Biochemist: How does a small protein grip a surface where greasy side chains lie among charged and polar ones? It has to cover the former without leaving the latter deprived of water or a partner. That is the problem at this site on translation initiation factor IF-3.

The target sequence is: MKNDSLKGQHRINEQIRAKEVRIVGDDVESAVYPIAQALKMAEDHEADLVEISPNAVPPVCRIIDYSKFLYQLKKRQKEQKAKQVKVNVKEIRFGPQTDDHDYNFKLKHAIGFLQDGDKVKAYVFFKGRSILFKEQGEVLLLRFANDLEEYAKVEQMPLLEGKRMTISLAPKKAGSPKKAETDTAKKENPKKAVETKE

The starting design, an 84-residue minibinder, is: SEQARRNAEFLRERERYLRRARSREEFLRRFNEVGEEVKRYFRDPYLARLVDELLKLAKLSPEYLIYGFFSFVGIWAERKAAEQ

In silico complex, binder last:
Amino acid sequence: MKNDSLKGQHRINEQIRAKEVRIVGDDVESAVYPIAQALKMAEDHEADLVEISPNAVPPVCRIIDYSKFLYQLKKRQKEQKAKQVKVNVKEIRFGPQTDDHDYNFKLKHAIGFLQDGDKVKAYVFFKGRSILFKEQGEVLLLRFANDLEEYAKVEQMPLLEGKRMTISLAPKKAGSPKKAETDTAKKENPKKAVETKE
Amino acid sequence: SEQARRNAEFLRERERYLRRARSREEFLRRFNEVGEEVKRYFRDPYLARLVDELLKLAKLSPEYLIYGFFSFVGIWAERKAAEQ
């Protein structure tokens, strides 16, 4: 039985059901061809006719060595997965009236988490129903993102869900060799939220 | 309420003005200008302090600055109009 990890999701050659296809690529004229002619063109190039856009009218195909393409695609995916071996999410909790010392302490921790390649979810937890807390919480989270601009990009804008307003931050620099090494070395308490006064 | 509608239109016009900026430098000049206009329009010391905090967020992208500013100010304005 063949290794399913190398199987593509594309129809190739005789699997293509359309009567006409558009062929694109560097080595052939981009035009619409009857399927029989397209198959012959692929055979003449010692390659496969690969349906890359089945929903187009007519479907779009390329003439490529499909087995080599799948191998290169799988290799690229494996390399990306190895670089992104583990993405831990660290939570940082704020009160709506967090003072400067507590804020800066949490900012320092967030920088460390982001430099380690972790994502950061920073949130404000509201007690009560003051609309003023909601507004202050939003400003606090945006200030946090602003102060972290060098290290992070905003993945999700502040969003209030129930009594928690959350911003999601992802690290900007993903290619750190220390990140890959750290992931293979066991990390201590990666899921513990930074405690705040409420 | 009629005041809430007027407030929303005022803010919507300023948001459009910000979105037409063609560079980050132009955006930041307009952002500061709009912040000052908002403070003059509402004439509320609490809002003015919070607008000043928002104006300090110069490192965020224009999209995030627009979101933060008008979300906060819009909610504040709706609440204020309802108290009349």

Structural biologist: The complexes here are computed models, and every binding outcome is a prediction from them, not a measurement. The binder faces the target with its third and fourth helices and the loop between them.

Biochemist: With Tyr67→Glu, is the binder predicted to be stronger or weaker?

Structural biologist: Weaker. Tyr67, in the binder's fourth helix, rests against the target's Met157. The mutant has no reliable bound arrangement, so I can only infer that a short, negatively charged side chain suits this spot less well.

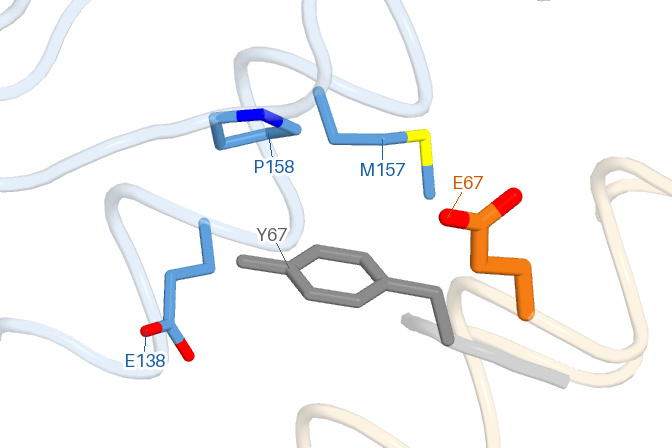
Tyr67→Glu, with the old side chain in gray, the new one in orange, and target residues Glu138, Met157 and Pro158 in blue. The close-ups each come from a single predicted structure, whose polar contacts are dashed; some don't hold up in repeat predictions, and the text doesn't count them.

Biochemist: What outcome would you anticipate from Leu60→Tyr?

Structural biologist: A large decline in predicted binding. Leu60, in the binder's loop, sits against the target's Ala145 and Asn146, and its backbone hydrogen-bonds to that asparagine. The mutant cannot be placed with confidence. Possibly the bulky ring does not fit where the loop comes so close to the target.

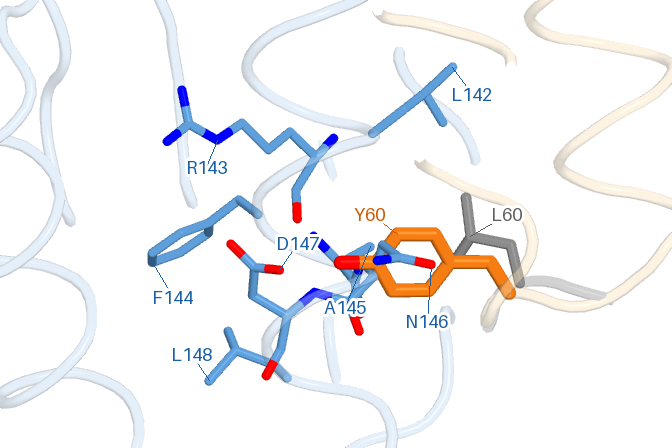
Leu60→Tyr laid onto the earlier design's pose, near target residues including Leu142, Ala145 and Asn146.

Biochemist: Would Tyr67→Thr + Gly68→Leu bind better or worse than the best design so far?

Structural biologist: Worse, by prediction. The binder gives up the ring that meets the target's Met157, and gains bulk where Gly68 only grazes the target's Glu138 and Leu142. Lost packing or crowding could be responsible, but there is no dependable complex, and the two changes cannot be separated.

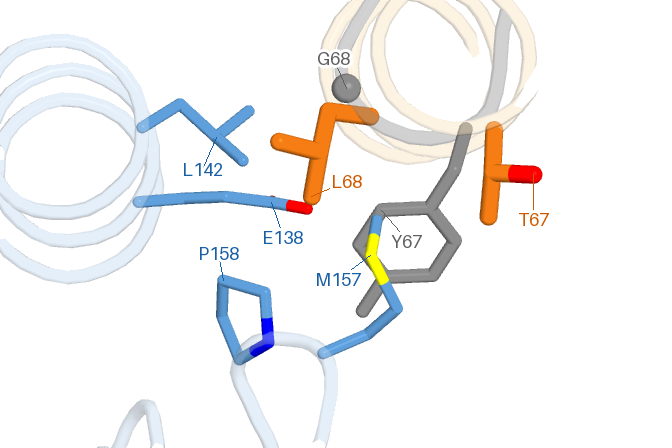
Tyr67→Thr + Gly68→Leu laid onto the earlier design's pose, with target residues Glu138, Leu142, Met157 and Pro158.

Biochemist: Where does Tyr46→Glu + Arg79→Met land relative to the best design so far?

Structural biologist: Far below it in predicted binding. The binder's Tyr46, in the third helix, just brushes the target's Leu132 and Gln136, while Arg79, in the fourth, just reaches the target's Glu135. Such light contacts do not explain the drop, and the mutant's placement is uncertain. Both changes make the binder more negative, which may be unwelcome near a glutamate.

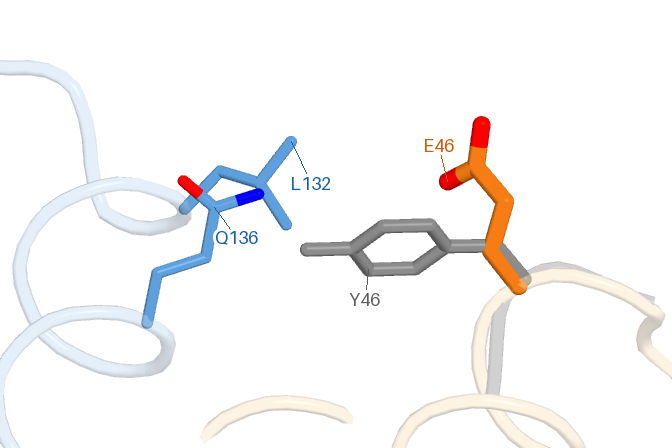
Tyr46→Glu laid onto the earlier design's pose, with target residues Leu132 and Gln136.

Biochemist: True or false: with Arg79→Met alone, the binder is no longer expected to bind as well.

Structural biologist: True, it is predicted to bind far less well. Again no convincing complex emerges. Losing this arginine is damaging by itself, perhaps because its positive charge attracts the target's Glu135 even with little direct contact. The separate effect of Tyr46→Glu remains unknown, and the starting design stays in place.

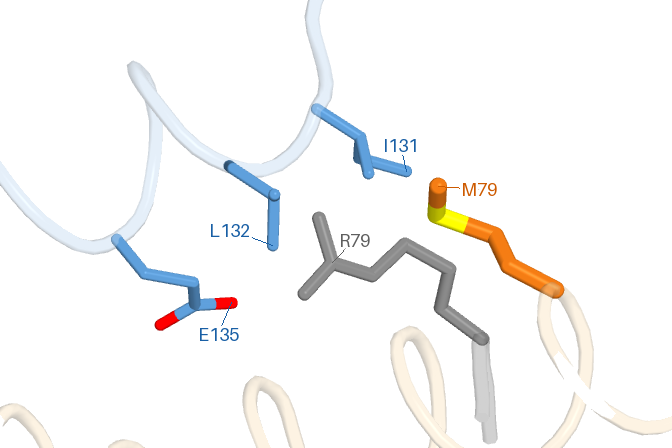
Arg79→Met, with target residues Ile131, Leu132 and Glu135.

Biochemist: Would you call Tyr64→Val a stronger or weaker binder?

Structural biologist: Much stronger, as modelled, and it becomes the best design so far. Tyr64, in the binder's fourth helix, lies against the target's Val154 and Met157 and hydrogen-bonds to the Val154 backbone. Valine gives up that bond but keeps both nonpolar contacts, and the binder's Ser71 gains a hydrogen bond to the target's Glu138. My inference is that the smaller side chain lets the helix settle better.

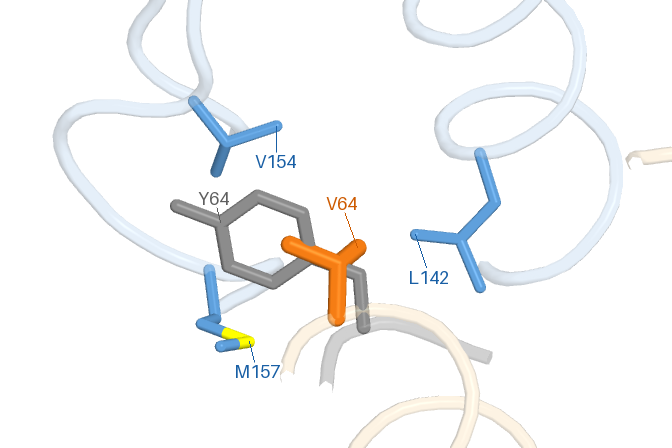
Tyr64→Val, with target residues Leu142, Val154 and Met157.

Biochemist: What would you expect from Leu60→Ile?

Structural biologist: Essentially no change in predicted binding. Leu60 now contacts the target's Leu142, Ala145 and Asn146. Isoleucine keeps the last two, with a backbone hydrogen bond to Asn146, while the binder's Leu54 picks up Leu142. That looks like an even trade, and leucine stays.

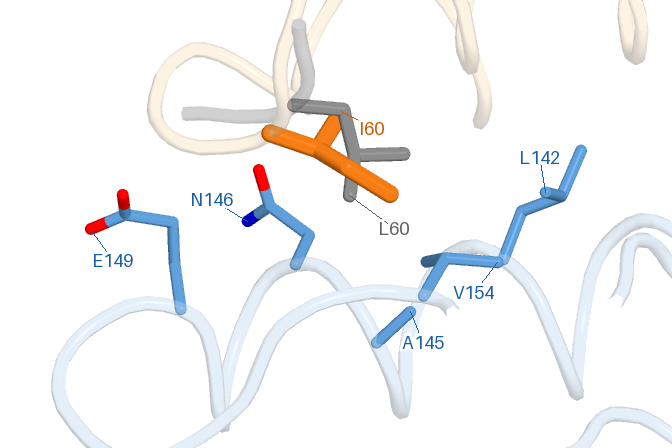
Leu60→Ile, with target residues including Leu142, Ala145 and Asn146.

Biochemist: Would Tyr67→Arg bind better or worse than the best design so far?

Structural biologist: Better, in the prediction, so it is carried forward. At this stage the tyrosine touches the target's Met157 and Pro158 and hydrogen-bonds to the Pro158 backbone. Arginine keeps only Met157, but farther along the binder's helix, Phe72 gains contact with the target's Val139, and Ile75 with its Lys134 and Glu135. Arginine's hydrocarbon stem can lie against methionine, and its charge may suit the target's nearby Glu138. That would also fit glutamate's poorer showing here, though no salt bridge appears.

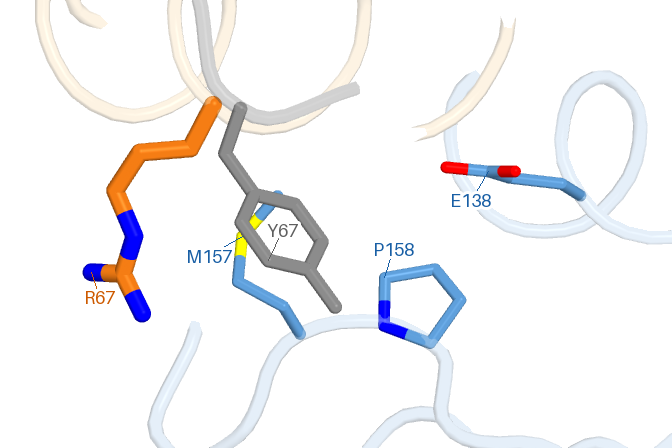
Tyr67→Arg, with target residues Glu138, Met157 and Pro158.

Biochemist: Where does Leu54→Phe + Phe72→Val land against that design?

Structural biologist: Above it in predicted binding, and both changes are adopted. In the binder's third helix, Phe54 keeps leucine's contact with the target's Val139 and also reaches Leu142. In the fourth, Val72 keeps the target's Glu135 and Val139 and adds Glu138, although the binder's Leu50 loses Val139. Redistributing bulk may improve the fit, but this mutant cannot say which change matters.

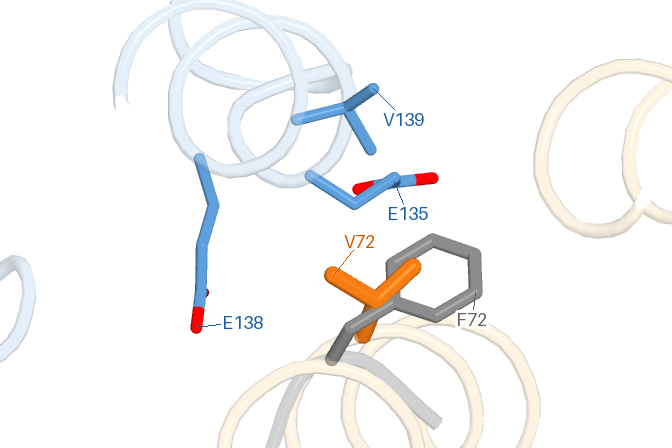
Phe72→Val, with target residues Glu135, Glu138 and Val139.

Biochemist: True or false: with Arg67→Phe, predicted binding falls short of the best design so far.

Structural biologist: True, it is expected to bind less well. Arginine lies against the target's Met157, whereas phenylalanine hardly reaches it and carries no charge. A greasier side chain apparently cannot replace arginine's flexible reach or its charge, so Arg67 stays.

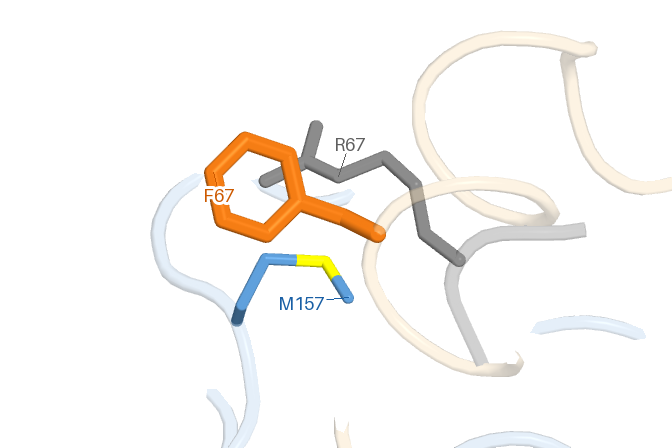
Arg67→Phe, with target residue Met157.

Biochemist: Does Lys59→Thr + Arg79→Phe give a stronger or weaker binder?

Structural biologist: A far weaker one, by prediction. In the binder's loop, Thr59 keeps lysine's backbone hydrogen bond to the target's Asn146 and its contact with Glu149. It adds hydrogen bonds to Asn146, but neighboring Leu60 loses its own. Meanwhile the binder's Arg79, which by now forms a salt bridge with the target's Glu135 and bonds to its Leu132 backbone, gives way to a ring with no lasting contact. Given Arg79→Met, I suspect the lost arginine, though threonine may contribute.

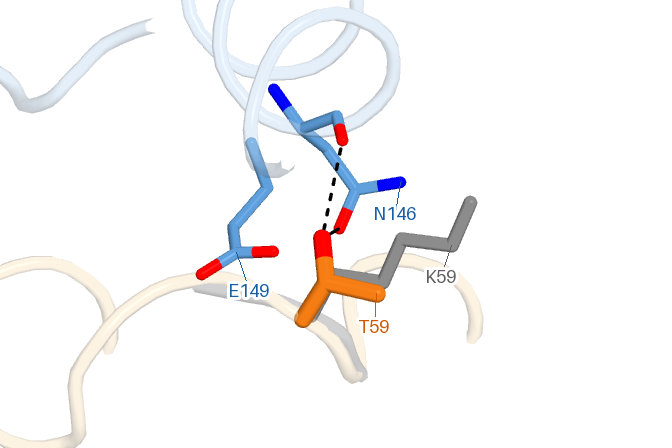
Lys59→Thr, with target residues Asn146 and Glu149.

Biochemist: What do you anticipate from Phe54→Leu + Ile75→Gly?

Structural biologist: A predicted improvement, making this the best design so far. The restored Leu54 keeps the target's Val139 but lets go of Leu142, which the binder's Leu60 also loses. Gly75 only skims the target's Glu135, where isoleucine meets both Lys134 and Glu135. In return, the binder's Tyr46 hydrogen-bonds to the backbone of the target's Phe133, and Leu50 regains Val139. Less bulk may let the third helix seat better, but the credit belongs to the pair.

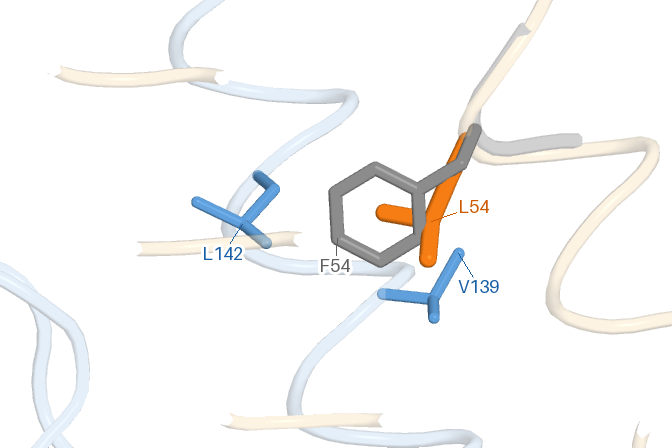
Phe54→Leu, with target residues Val139 and Leu142.

Biochemist: Would Lys59→Asp bind better or worse?

Structural biologist: Neither; predicted binding is about the same. Aspartate loses some packing against the target's Asn146, but keeps the backbone hydrogen bond to it and the contact with Glu149. That even a charge reversal is tolerated suggests this position works mainly through its backbone. Lysine stays.

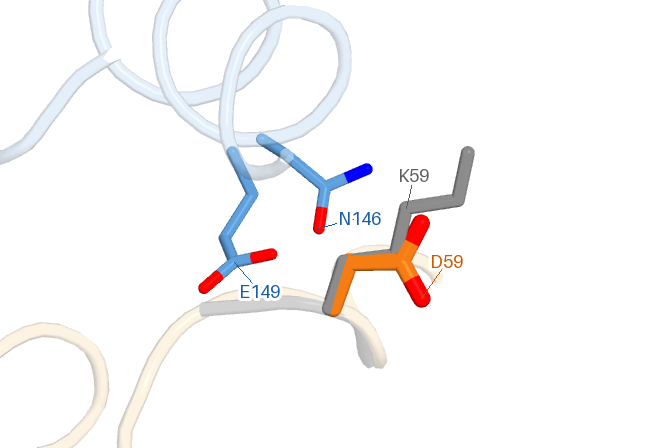
Lys59→Asp, with target residues Asn146 and Glu149.

Biochemist: Where does Gly75→Lys stand relative to the best design so far?

Structural biologist: On par, as computed. Where glycine scarcely meets the target, lysine forms a salt bridge with its Glu138. However, the binder's Tyr46 loses both its bond to the target's Phe133 backbone and its packing against Glu135. The gain and losses seem to cancel, and glycine is retained.

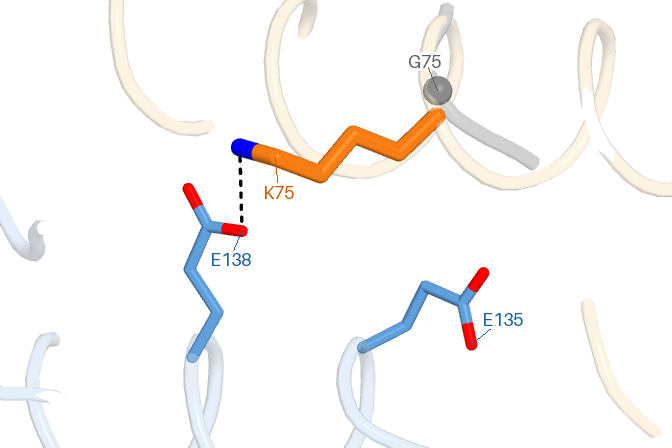
Gly75→Lys, with the old binder laid onto the new pose beside target residues Glu135 and Glu138.

Biochemist: True or false: with Leu57→Gln, the binder no longer holds the target as well.

Structural biologist: False; it is predicted to bind just as well. Leu57, in the binder's loop, lies across the target's Leu142, Arg143 and Asn146. Glutamine loses Leu142, keeps the others and hydrogen-bonds to Asn146, plausibly making up for the lost nonpolar contact. The change is not carried forward.

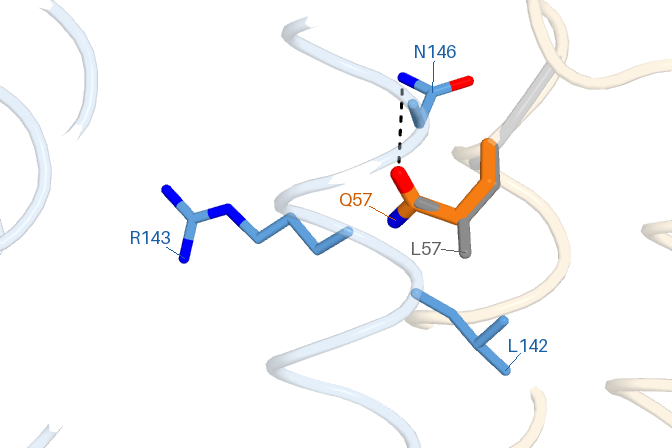
Leu57→Gln, with target residues Leu142, Arg143 and Asn146.

Biochemist: Would you call Ala58→Thr + Pro62→Asp stronger or weaker?

Structural biologist: Neither; modelled binding is comparable. The binder's residue 58 bonds to the target's Asn146 through its backbone, which threonine does as alanine does. Residue 62, early in the fourth helix, makes no persistent target contact as either proline or aspartate. Neither change is kept.

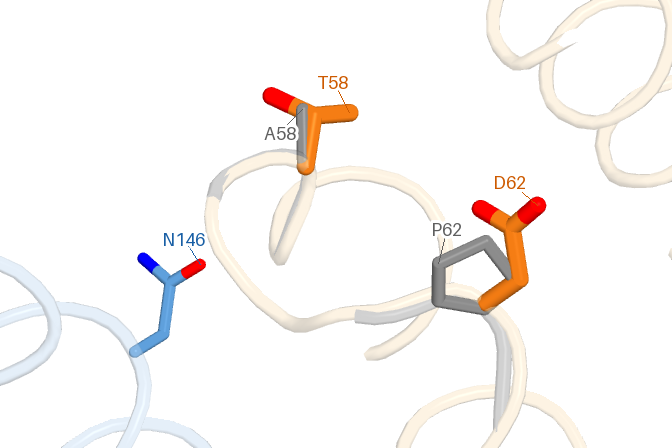
Ala58→Thr + Pro62→Asp, with target residue Asn146.

Biochemist: Which design comes out best overall?

Structural biologist: The one carrying Tyr64→Val + Tyr67→Arg + Phe72→Val + Ile75→Gly, with position 54 back at leucine. It is predicted to bind far better than the start, and its interface is modelled with confidence.

Its sequence is: SEQARRNAEFLRERERYLRRARSREEFLRRFNEVGEEVKRYFRDPYLARLVDELLKLAKLSPEVLIRGFFSVVGGWAERKAAEQ

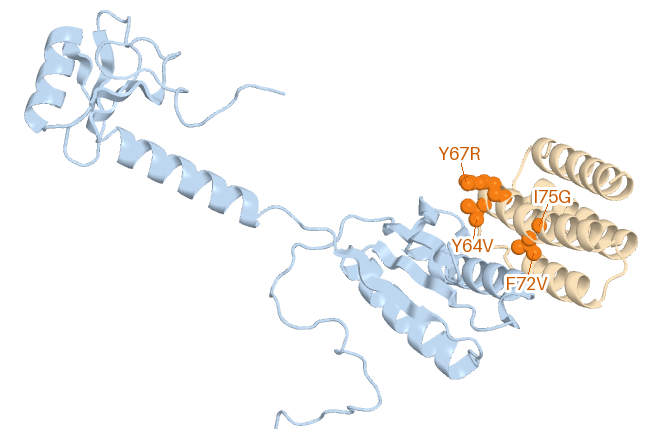
The whole final complex, with the target in pale blue, the binder in pale orange, and side chains that differ from the start as orange spheres.

Biochemist: So what does this target want from a binder?

Structural biologist: The predictions favor compact nonpolar side chains at its greasy spots. The binder's Val64 meets the target's Val154 and Met157, while Leu50, Leu54 and Val72, together with Glu53, gather around the target's Val139. Valine at 64 has the clearest support, since Val72 and Gly75 each arrive with another change.

Around these, they favor arginine at binder position 79, paired with the target's Glu135, and at 67, against Met157. The binder's Tyr46 offers hydrogen bonds to the target's Phe133 and Glu135, and Ser71 to Glu138. The loop backbone from 58 to 60 holds the target's Asn146, with leucine or isoleucine at 60 and some freedom of side chain at 57, 58 and 59.

They disfavor methionine in place of Arg79, and probably phenylalanine too, as well as tyrosine at 60 or 64 and glutamate or an aromatic ring in place of Arg67. They also caution against judging a change by one new hydrogen bond or salt bridge, because the same change can cost contacts elsewhere.